# Mutations in an antibody Fv against a DUF177 domain-containing protein

The target was a DUF177 domain-containing protein from Clostridia: MLDISHALKNPGRIYPLNVEVQLPELEVMGEVVSFENARITGELLGTGENVSVKGTVSADIIAHCARCLAPVRTSMETQVKETFVRPEKAGADSDAYPIVGTEIELEDLAKDALVLDLPMRFLCSEDCKGLCPKCGANRNERSCKCQEGEDNPFAAIRDLFSK

The starting Fv, numbered sequentially along each chain, was: VH: EVQLQQSGPELVKPGASVKMSCKASGYTYTNIQFHWVKQKPGQGLEWIGYIYLNTGRTKYNEKFKGKATLTSDKSSSTAYMELSSLASEDSAVYYCARTDYSLELGYWGQGTLVTVSA VL: NIMMTQSPSSLAVSAGEKVTMSCKSSQSVFVSAVKIDFLAWYQQKPGQSPKLLIYWGSNRYSGVPDRFTGSGSGTDFTLTISSVQAEDLAVYYCHQARRTGTFGGGTKLEIK

Backbone model:
């Protein structure tokens, strides 16, 4: 929780925002991802009874490569501009985030922003060669002499992607 | 076959800046990080920071913020480190290293010796 | 930052002896999304660049002799050399790659 009393007491004044956030592991479209070093940087602005957050959410994302299953770490940044309101003033269908007392929770904002901007799949390289369908070798780091076009023994790859 | 070739040794005066390079040959993964590591004579390895080759994004050890600046050139697979306001404590060997499929530092350059001499 | 503590700082053994060295991290190096402990061991022989020996806690890197064994999880890791040889004279560093990257202080191995 971040205390925002100063922004509520001083409407119209811009305050710098630079806060580390902790994000849980998430499952998105059948892929499990971890977030590391998640941070919101930007500006906090009081607008009367509400506060506005404008800035950048950044994180490192760790997941499996969709083709070779090796771990992938990639950096991500996305822009946010969102309003926090008191729950008693929000409508039933409000998209605004809640103010609780004089505090706000930035984790939900960061999570939503990053999830909306996630790639459909993670690759270790756009030219990833994947796994050998016969022997399971990671073709990016080892050559194998298995002949392509044989029966596909890699039902396990389908299983990993179909979950 | 992946190799890292670092630029040659530097002899510089206090207060100057130096920029060194690390060129990777061979296969380049999209999410490759180039790491820089300092080692003073007879001392251990000290992590400086890394840069993502594809995005140019950096992370620094707090100790080296303001001292080291990391950049990259994606088209040549080259990472750069500039050290500013050099002092005697900056005399060291500086290694570049590159992540592989394990996300560990599978490839290391030969090191660049920097000597700061009055 | 995740701090890495190695022990002992140095040791000397005779060829053929078993060696064990410890690495402890201030926080877990385990990443649940991929089920990997991002803990590695590096060997640096005199006058050489470091070389990766062990990755993901216990996996031997290509070309590493099977006398080198990594074990442990979470915050506590061990490198074991089952029968030390003369060419094993080096400083051994642990390293975490979960958050940024941090080396331990090293363990210097000498052969009597």
């Amino acid at each position: 929780m971040l205390d925002i009393s100063h922004a509520l007491k001083n409407p119209g004044r811009i305050y710098p925002l630079n806060v580390e956030v902790q994000l849980p592991e998430l499952e998105v479209m059948g892929e499990v991802v971890s977030f590391e070093n998640a941070r919101i940087t930007g500006e906090l602005l009081g607008t009367g009874e509400n506060v506005s957050v404008k800035g950048t959410v950044s994180a490192d994302i760790i997941a499996h490569c969709a083709r070779c299953l090796a771990p992938v770490r990639t950096s991500m940044e996305t822009q946010v501009k969102e309003t926090f309101v008191r729950p008693e003033k929000a409508g039933a269908d409000s998209d605004a985030y809640p103010i609780v007392g004089t505090e706000i929770e930035l984790e939900d904002l960061a999570k939503d922003a990053l999830v909306l901007d996630l790639p459909m799949r993670f690759l270790c390289s756009e030219d990833c060669k994947g796994l050998c369908p016969k022997c399971g070798a990671n073709r990016n780091e080892r050559s194998c002499k298995c002949q392509e076009g044989e029966d596909n023994p890699f039902a396990a790859i389908r299983d990993l992607f179909s979950k | 076959e992946v190799q890292l070739q670092q630029s040659g040794p530097e002899l510089v005066k206090p207060g100057a800046s130096v920029k060194m390079s690390c060129k990777a040959s061979g296969y380049t993964y999209t999410n490759i990080q180039f790491h820089w590591v300092k080692q003073k004579p007879g001392q251990g390895l000290e992590w400086i920071g890394y840069i993502y080759l594809n995005t140019g994004r950096t992370k620094y050890n707090e100790k080296f913020k303001g001292k080291a600046t990391l950049t990259s050139d994606k088209s040549s697979s080259t990472a750069y480190m500039e050290l500013s306001s050099l002092a005697s404590e900056d005399s060291a060997v500086y290694y570049c290293a590159r992540t592989d499929y394990s996300l560990e530092l599978g490839y290391w350059g030969q090191g660049t010796l920097v000597t700061v001499s009055a | 930052n995740i701090m890495m503590t190695q022990s002992p700082s140095s040791l000397a053994v005779s060829a053929g002896e078993k060696v064990t060295m410890s690495c402890k991290s201030s926080q877990s190096v385990f990443v649940s999304a991929v089920k990997i402990d991002f803990l590695a061991w590096y060997q640096q022989k005199p006058g050489q660049s470091p070389k990766l020996l062990i990755y993901w806690g216990s996996n031997r890197y290509s070309g590493v002799p099977d006398r080198f064994t990594g074990s442990g999880s979470g915050t506590d890791f061990t490198l074991t050399i089952s029968s030390v040889q003369a060419e094993d004279l080096a400083v051994y560093y642990c390293h975490q790659a979960r958050r940024t990257g941090t080396f331990g202080g090293g363990t210097k191995l000498e052969i009597k």

No binding measurements entered this work; every structure and outcome was predicted.

## Heavy Leu103 to His and light Arg99 to Lys

Following these mutations, the target was predicted to be bound worse than by the starting design, which remained the baseline. Heavy His103 kept leucine's packing against target Pro71, Val72 and Arg73 and added hydrogen bonds to the backbone there. Light Lys99 still touched target Glu36 but lost arginine's salt bridge. Either mutation could have been responsible.

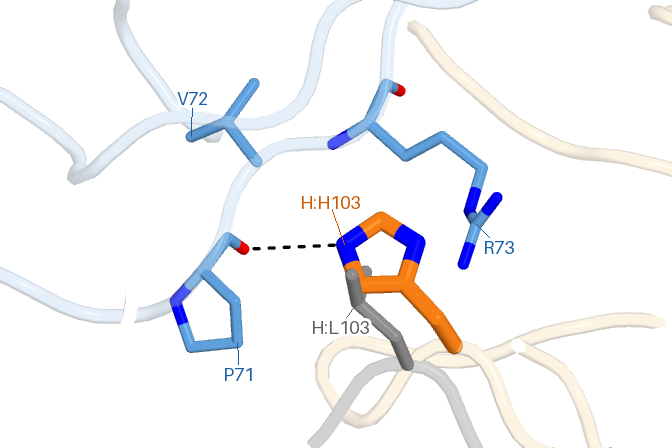
Heavy Leu103 (gray) to His (orange), with target Pro71, Val72 and Arg73 (blue). The close-ups each come from a single predicted structure, whose polar contacts are dashed; the description keeps to bonds found in a majority of the models.

## Light Val31 to Phe and Ala33 to Gly

With these CDR-L1 mutations, computed binding came out weaker than for the baseline. Light Phe31 reached target Ser34 as well as Ile62. Light Gly33 kept its backbone hydrogen bond to target Glu25 but, lacking a methyl group, no longer rested against Val32, Val33 and Ser34. The salt bridge from light Arg99 also disappeared.

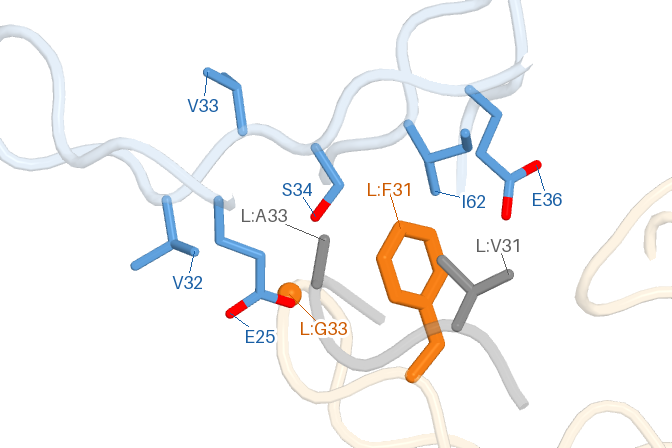
Light Val31 to Phe and Ala33 to Gly, with target Glu25, Val32, Ser34 and Ile62.

## Heavy Tyr27 to Phe and Arg57 to Tyr

This pair was predicted to make the Fv neither tighter nor looser than the baseline and was not kept. Without its hydroxyl, heavy residue 27 lost its hydrogen bond to target Ser125, while heavy residue 57 moved from target Glu77 to Ser75. Neither original contact appeared essential.

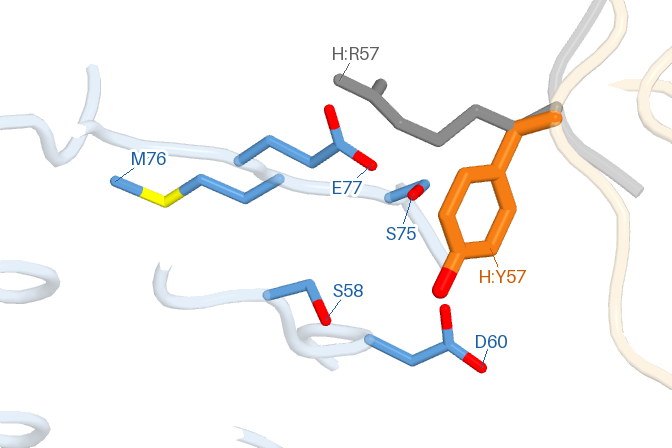
Heavy Arg57 to Tyr, with target Ser75 and Glu77.

## Heavy Tyr101 to His and light Ala97 to Asn

Following these mutations, the target was expected to be bound better, and the mutant became the baseline. Where tyrosine had met only target Glu141, the smaller heavy His101 also lay against Cys124 and Asn140. Light Asn97 preserved the backbone hydrogen bond to target Arg73. Histidine may have fitted better, but its contribution was not isolated.

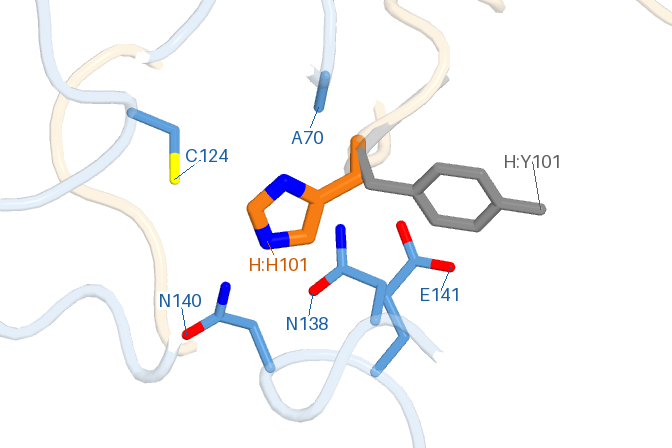
Heavy Tyr101 to His, with target Cys124, Asn140 and Glu141.

## Heavy Tyr50 to Trp and Tyr52 to Arg

With both tyrosines replaced, modelled binding came out weaker than for the baseline. Heavy Tyr50 had hydrogen-bonded to target Asn37 and Asp60, whereas tryptophan, bulkier and without a hydroxyl, found no lasting partner. Heavy Arg52 contacted target Thr74 and Ser75 but gave up tyrosine's hold on Asp60 and Arg73.

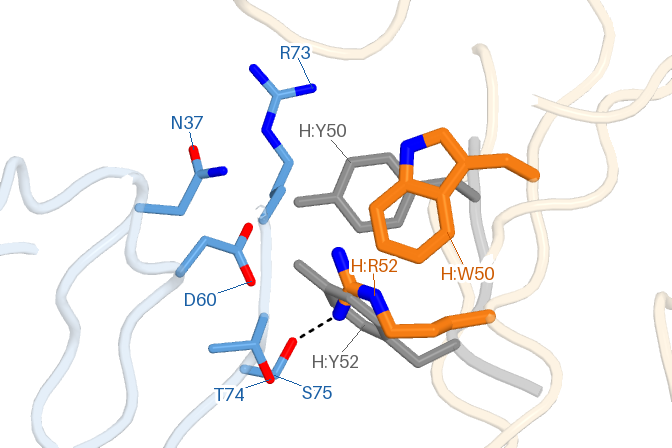
Heavy Tyr50 to Trp and Tyr52 to Arg, with target Asn37, Asp60 and Ser75.

## Heavy Thr30 to Pro and light Ala33 to Gln

These mutations made the Fv a looser predicted binder than the baseline. Heavy Pro30 settled against target Ser125, which threonine had only grazed. Light Gln33 retained target Val32 but lost Val33, Ser34 and the backbone hydrogen bond to Glu25, suggesting that a long polar side chain suited this site poorly.

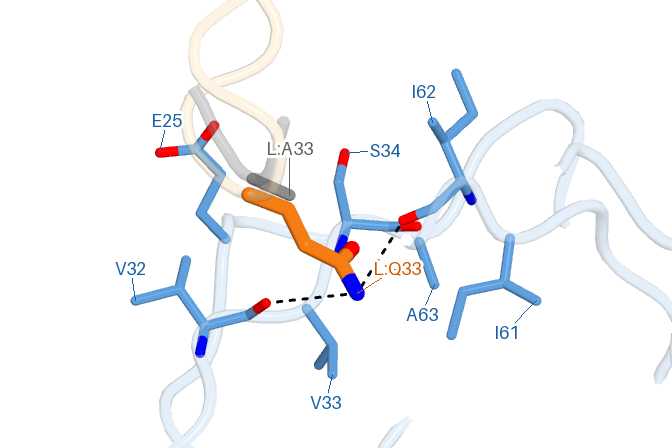
Light Ala33 to Gln, with target Glu25, Val32, Val33 and Ser34.

## Heavy Ser102 to Val and Leu103 to Met

Following these CDR-H3 mutations, the target was predicted to be bound worse than by the baseline. Heavy residue 102 stayed at the fringe of the interface, and heavy Met103 touched target Val72 in addition to Pro71 and Arg73. Although heavy Arg57 lost a hydrogen bond to target Ser75, the contacts offered no clear explanation.

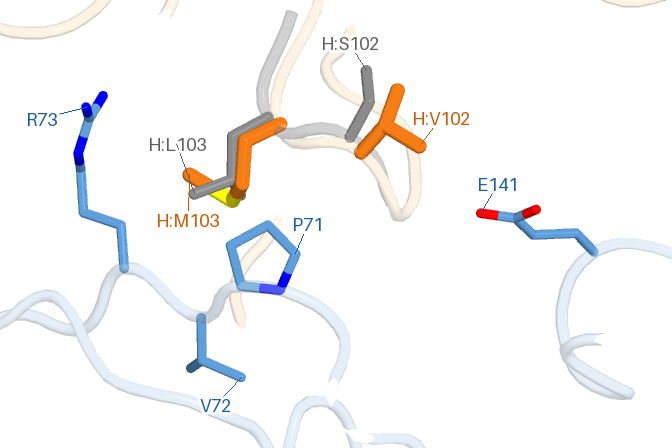
Heavy Ser102 to Val and Leu103 to Met, with target Pro71, Val72, Arg73 and Glu141.

## Heavy Gln33 to Arg and light Val34 to Lys

With these mutations, computed binding came out far weaker than for the baseline. Heavy Gln33 had brushed target Arg73, and light Val34 had nestled among target Ile62, Ala63, His64 and Pro71. The mutant could not be placed reliably on the target, so repulsion from Arg73 and burial of lysine in a largely nonpolar patch remained conjectures.

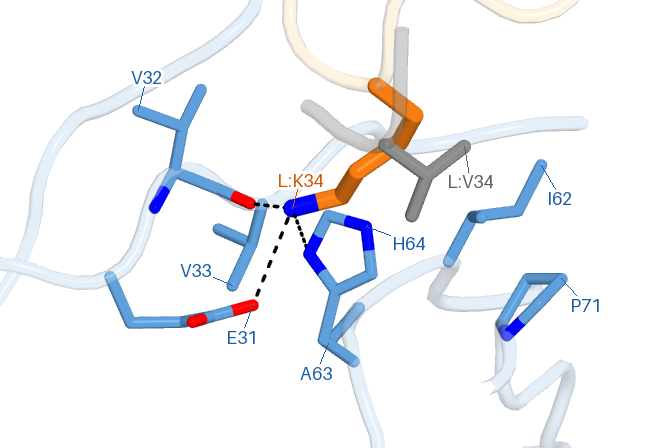
Light Val34 to Lys, with target Ile62, Ala63, His64 and Pro71.

## Heavy Tyr52 to Glu and Arg57 to Asn

This pair left predicted binding neither tighter nor looser, and the baseline stood. Heavy Glu52 surrendered tyrosine's contacts with target Asp60, Thr74 and Ser75, and heavy Asn57 lost arginine's with target Ser75 and Glu77. A new salt bridge between heavy Lys59 and target Asp60 may have partly compensated.

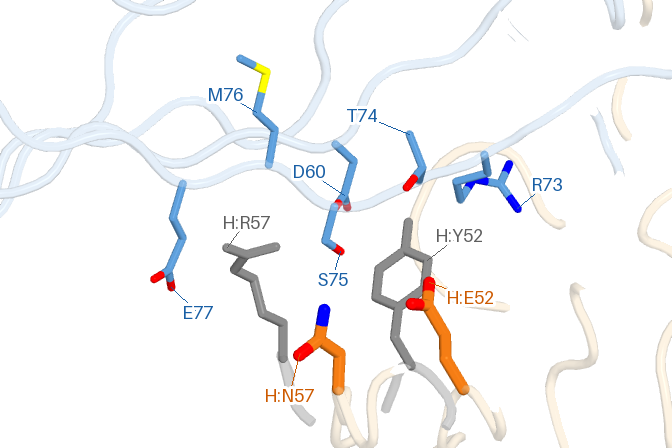
Heavy Tyr52 to Glu and Arg57 to Asn, with target Asp60, Ser75 and Glu77.

## Light Arg99 to Gly

Following this single mutation, the target was predicted to be bound better, and glycine entered the baseline. Arginine's salt bridge to target Glu36 gave way to backbone hydrogen bonds with Glu36 and Asn37, perhaps because glycine let CDR-L3 approach more closely. Heavy Arg57 also shifted from target Glu77 toward Asn37 and Ser58.

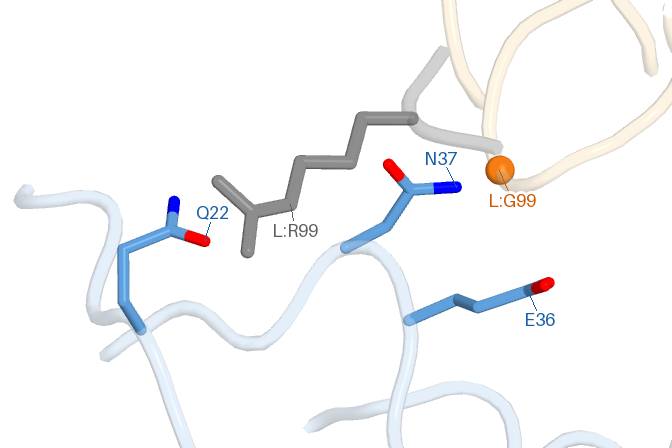
Light Arg99 to Gly, with target Glu36 and Asn37.

## Light Val31 to Asn

With this mutation, modelled binding came out about equal to the baseline, which was retained. Nonpolar contact with target Ile62 was exchanged for a hydrogen bond to Ser34, apparently an even trade.

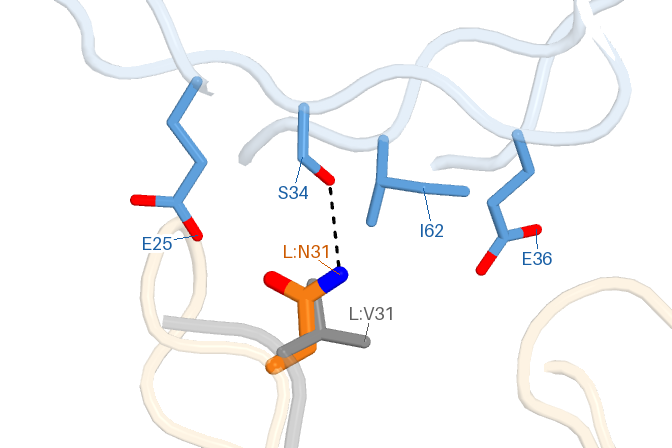
Light Val31 to Asn, with target Ser34 and Ile62.

## Heavy Asn31 to Pro and Lys59 to Arg, light Arg60 to Lys and Gly99 to Ala

Together, these were expected to make the Fv a looser binder than the baseline. Heavy Pro31 lost asparagine's hydrogen bond to target Thr74, and the salt bridge at heavy 59 switched from target Glu20 to Asp60. Light residue 60 stayed out of contact. Light Ala99 lost the backbone bonds to target Glu36 and Asn37, possibly because even a methyl group hindered close approach.

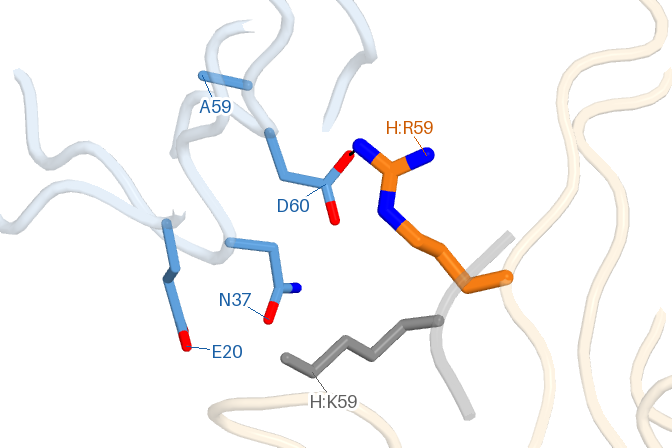
Heavy Lys59 to Arg, with target Glu20, Asn37 and Asp60.

## Heavy Asp100 to Pro, light Ala33 to Phe, Asn59 to Thr and Asn97 to Phe

Following these mutations, the target was predicted to be bound far worse than by the baseline. Light Phe33 spread onto target Ile62 and Ala63 but lost the backbone bond to Glu25, while light Phe97 kept its bond to target Arg73. Heavy 100 and light 59 had no stable target partner before or after. The contacts did not explain so large a decline, though proline might have strained CDR-H3.

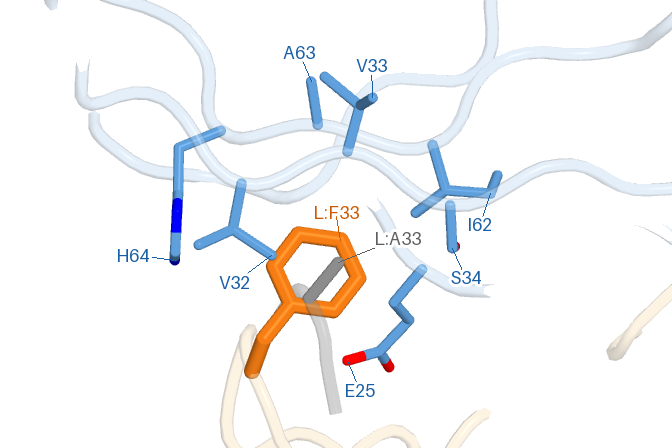
Light Ala33 to Phe, with target Glu25, Ile62 and Ala63.

## Heavy Arg57 to Tyr

With this mutation alone, computed binding came out weaker than for the baseline. Arginine had by now formed a salt bridge with target Asp60 and hydrogen bonds to Ser58 and the Asn37 backbone, whereas uncharged tyrosine merely leaned on Ser75. Replacements had been tolerated in earlier paired mutants, suggesting that arginine mattered more after its shift.

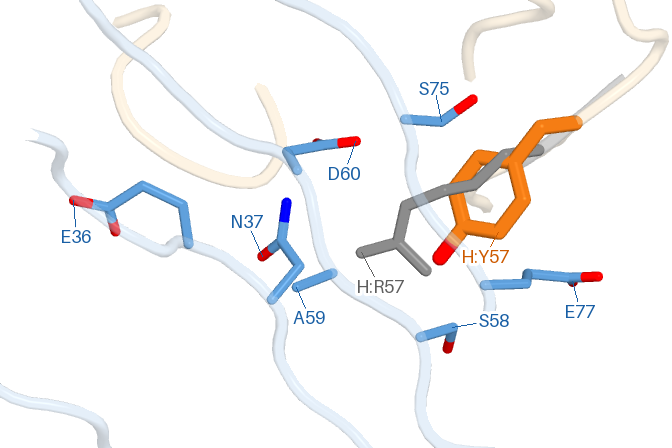
Heavy Arg57 to Tyr, with target Asn37, Ser58, Asp60 and Ser75.

## Heavy Tyr52 to Trp and His101 to Lys, light Val31 to Asn and Ile36 to Leu

These mutations were predicted to make the Fv a tighter binder than the baseline and were kept. Heavy Trp52, also aromatic and a hydrogen-bond donor, preserved tyrosine's contacts with target Asp60 and residues 73 to 75. Heavy His101 had only skimmed target Pro71 in this baseline, whereas lysine formed a salt bridge with Glu141. Light Asn31 again traded target Ile62 for Ser34, and light Leu36 stayed against target Pro71. The new charge pair plausibly helped, but no single mutation could be credited.

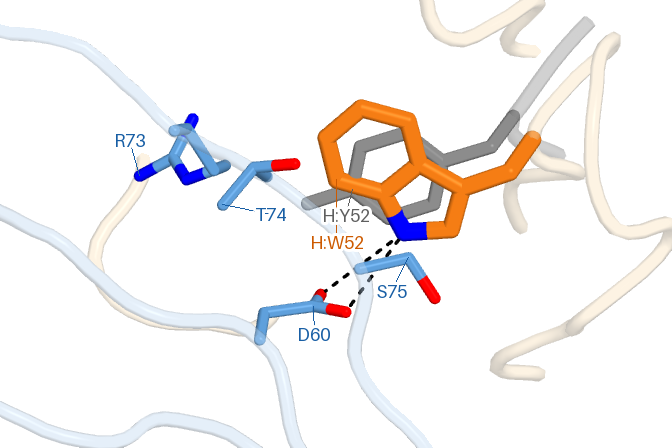
Heavy Tyr52 to Trp, with target Asp60, Arg73, Thr74 and Ser75.

## The final design and the target's preferences

The best design carried heavy Trp52 and Lys101 with light Asn31, Leu36, Asn97 and Gly99, and was predicted to bind far better than the start: VH: EVQLQQSGPELVKPGASVKMSCKASGYTYTNIQFHWVKQKPGQGLEWIGYIWLNTGRTKYNEKFKGKATLTSDKSSSTAYMELSSLASEDSAVYYCARTDKSLELGYWGQGTLVTVSA VL: NIMMTQSPSSLAVSAGEKVTMSCKSSQSVFNSAVKLDFLAWYQQKPGQSPKLLIYWGSNRYSGVPDRFTGSGSGTDFTLTISSVQAEDLAVYYCHQNRGTGTFGGGTKLEIK

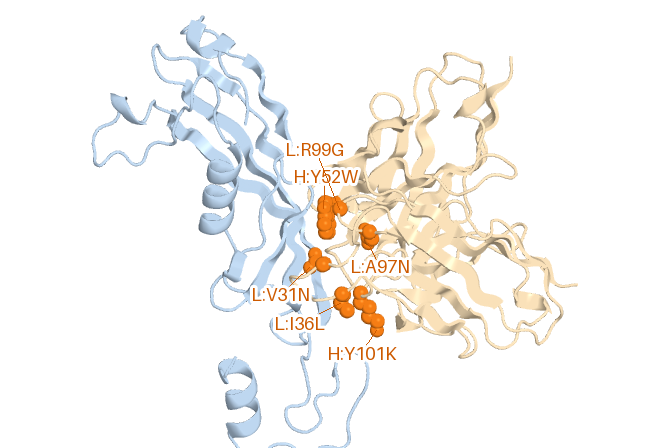
The final complex, with the target pale blue, the Fv pale orange and mutated side chains as orange spheres.

On the heavy chain, the predictions favored hydrogen-bond donors around target Asp60: Tyr50, an aromatic Trp or Tyr at 52 and, once light Gly99 was present, the positively charged Arg57. The favored design also paired heavy Lys101 with target Glu141 and laid heavy Leu103 along target residues 71 to 73.

On the light chain, they favored small residues where the backbone met the target: Gly99 at target Glu36 and Asn37, the only gain traced to one mutation, and Ala33 at target Glu25. Nonpolar light Val34 and Leu36 covered the patch around target Ile62 and Pro71, while light 31 accepted Val or Asn.

The predictions disfavored mutants that replaced light Ala33, enlarged light Gly99 or heavy Tyr50, altered heavy Leu103, put proline into the heavy loops, or added positive charge at heavy 33 and light 34. Each of these cautions rested on mutations made in combination.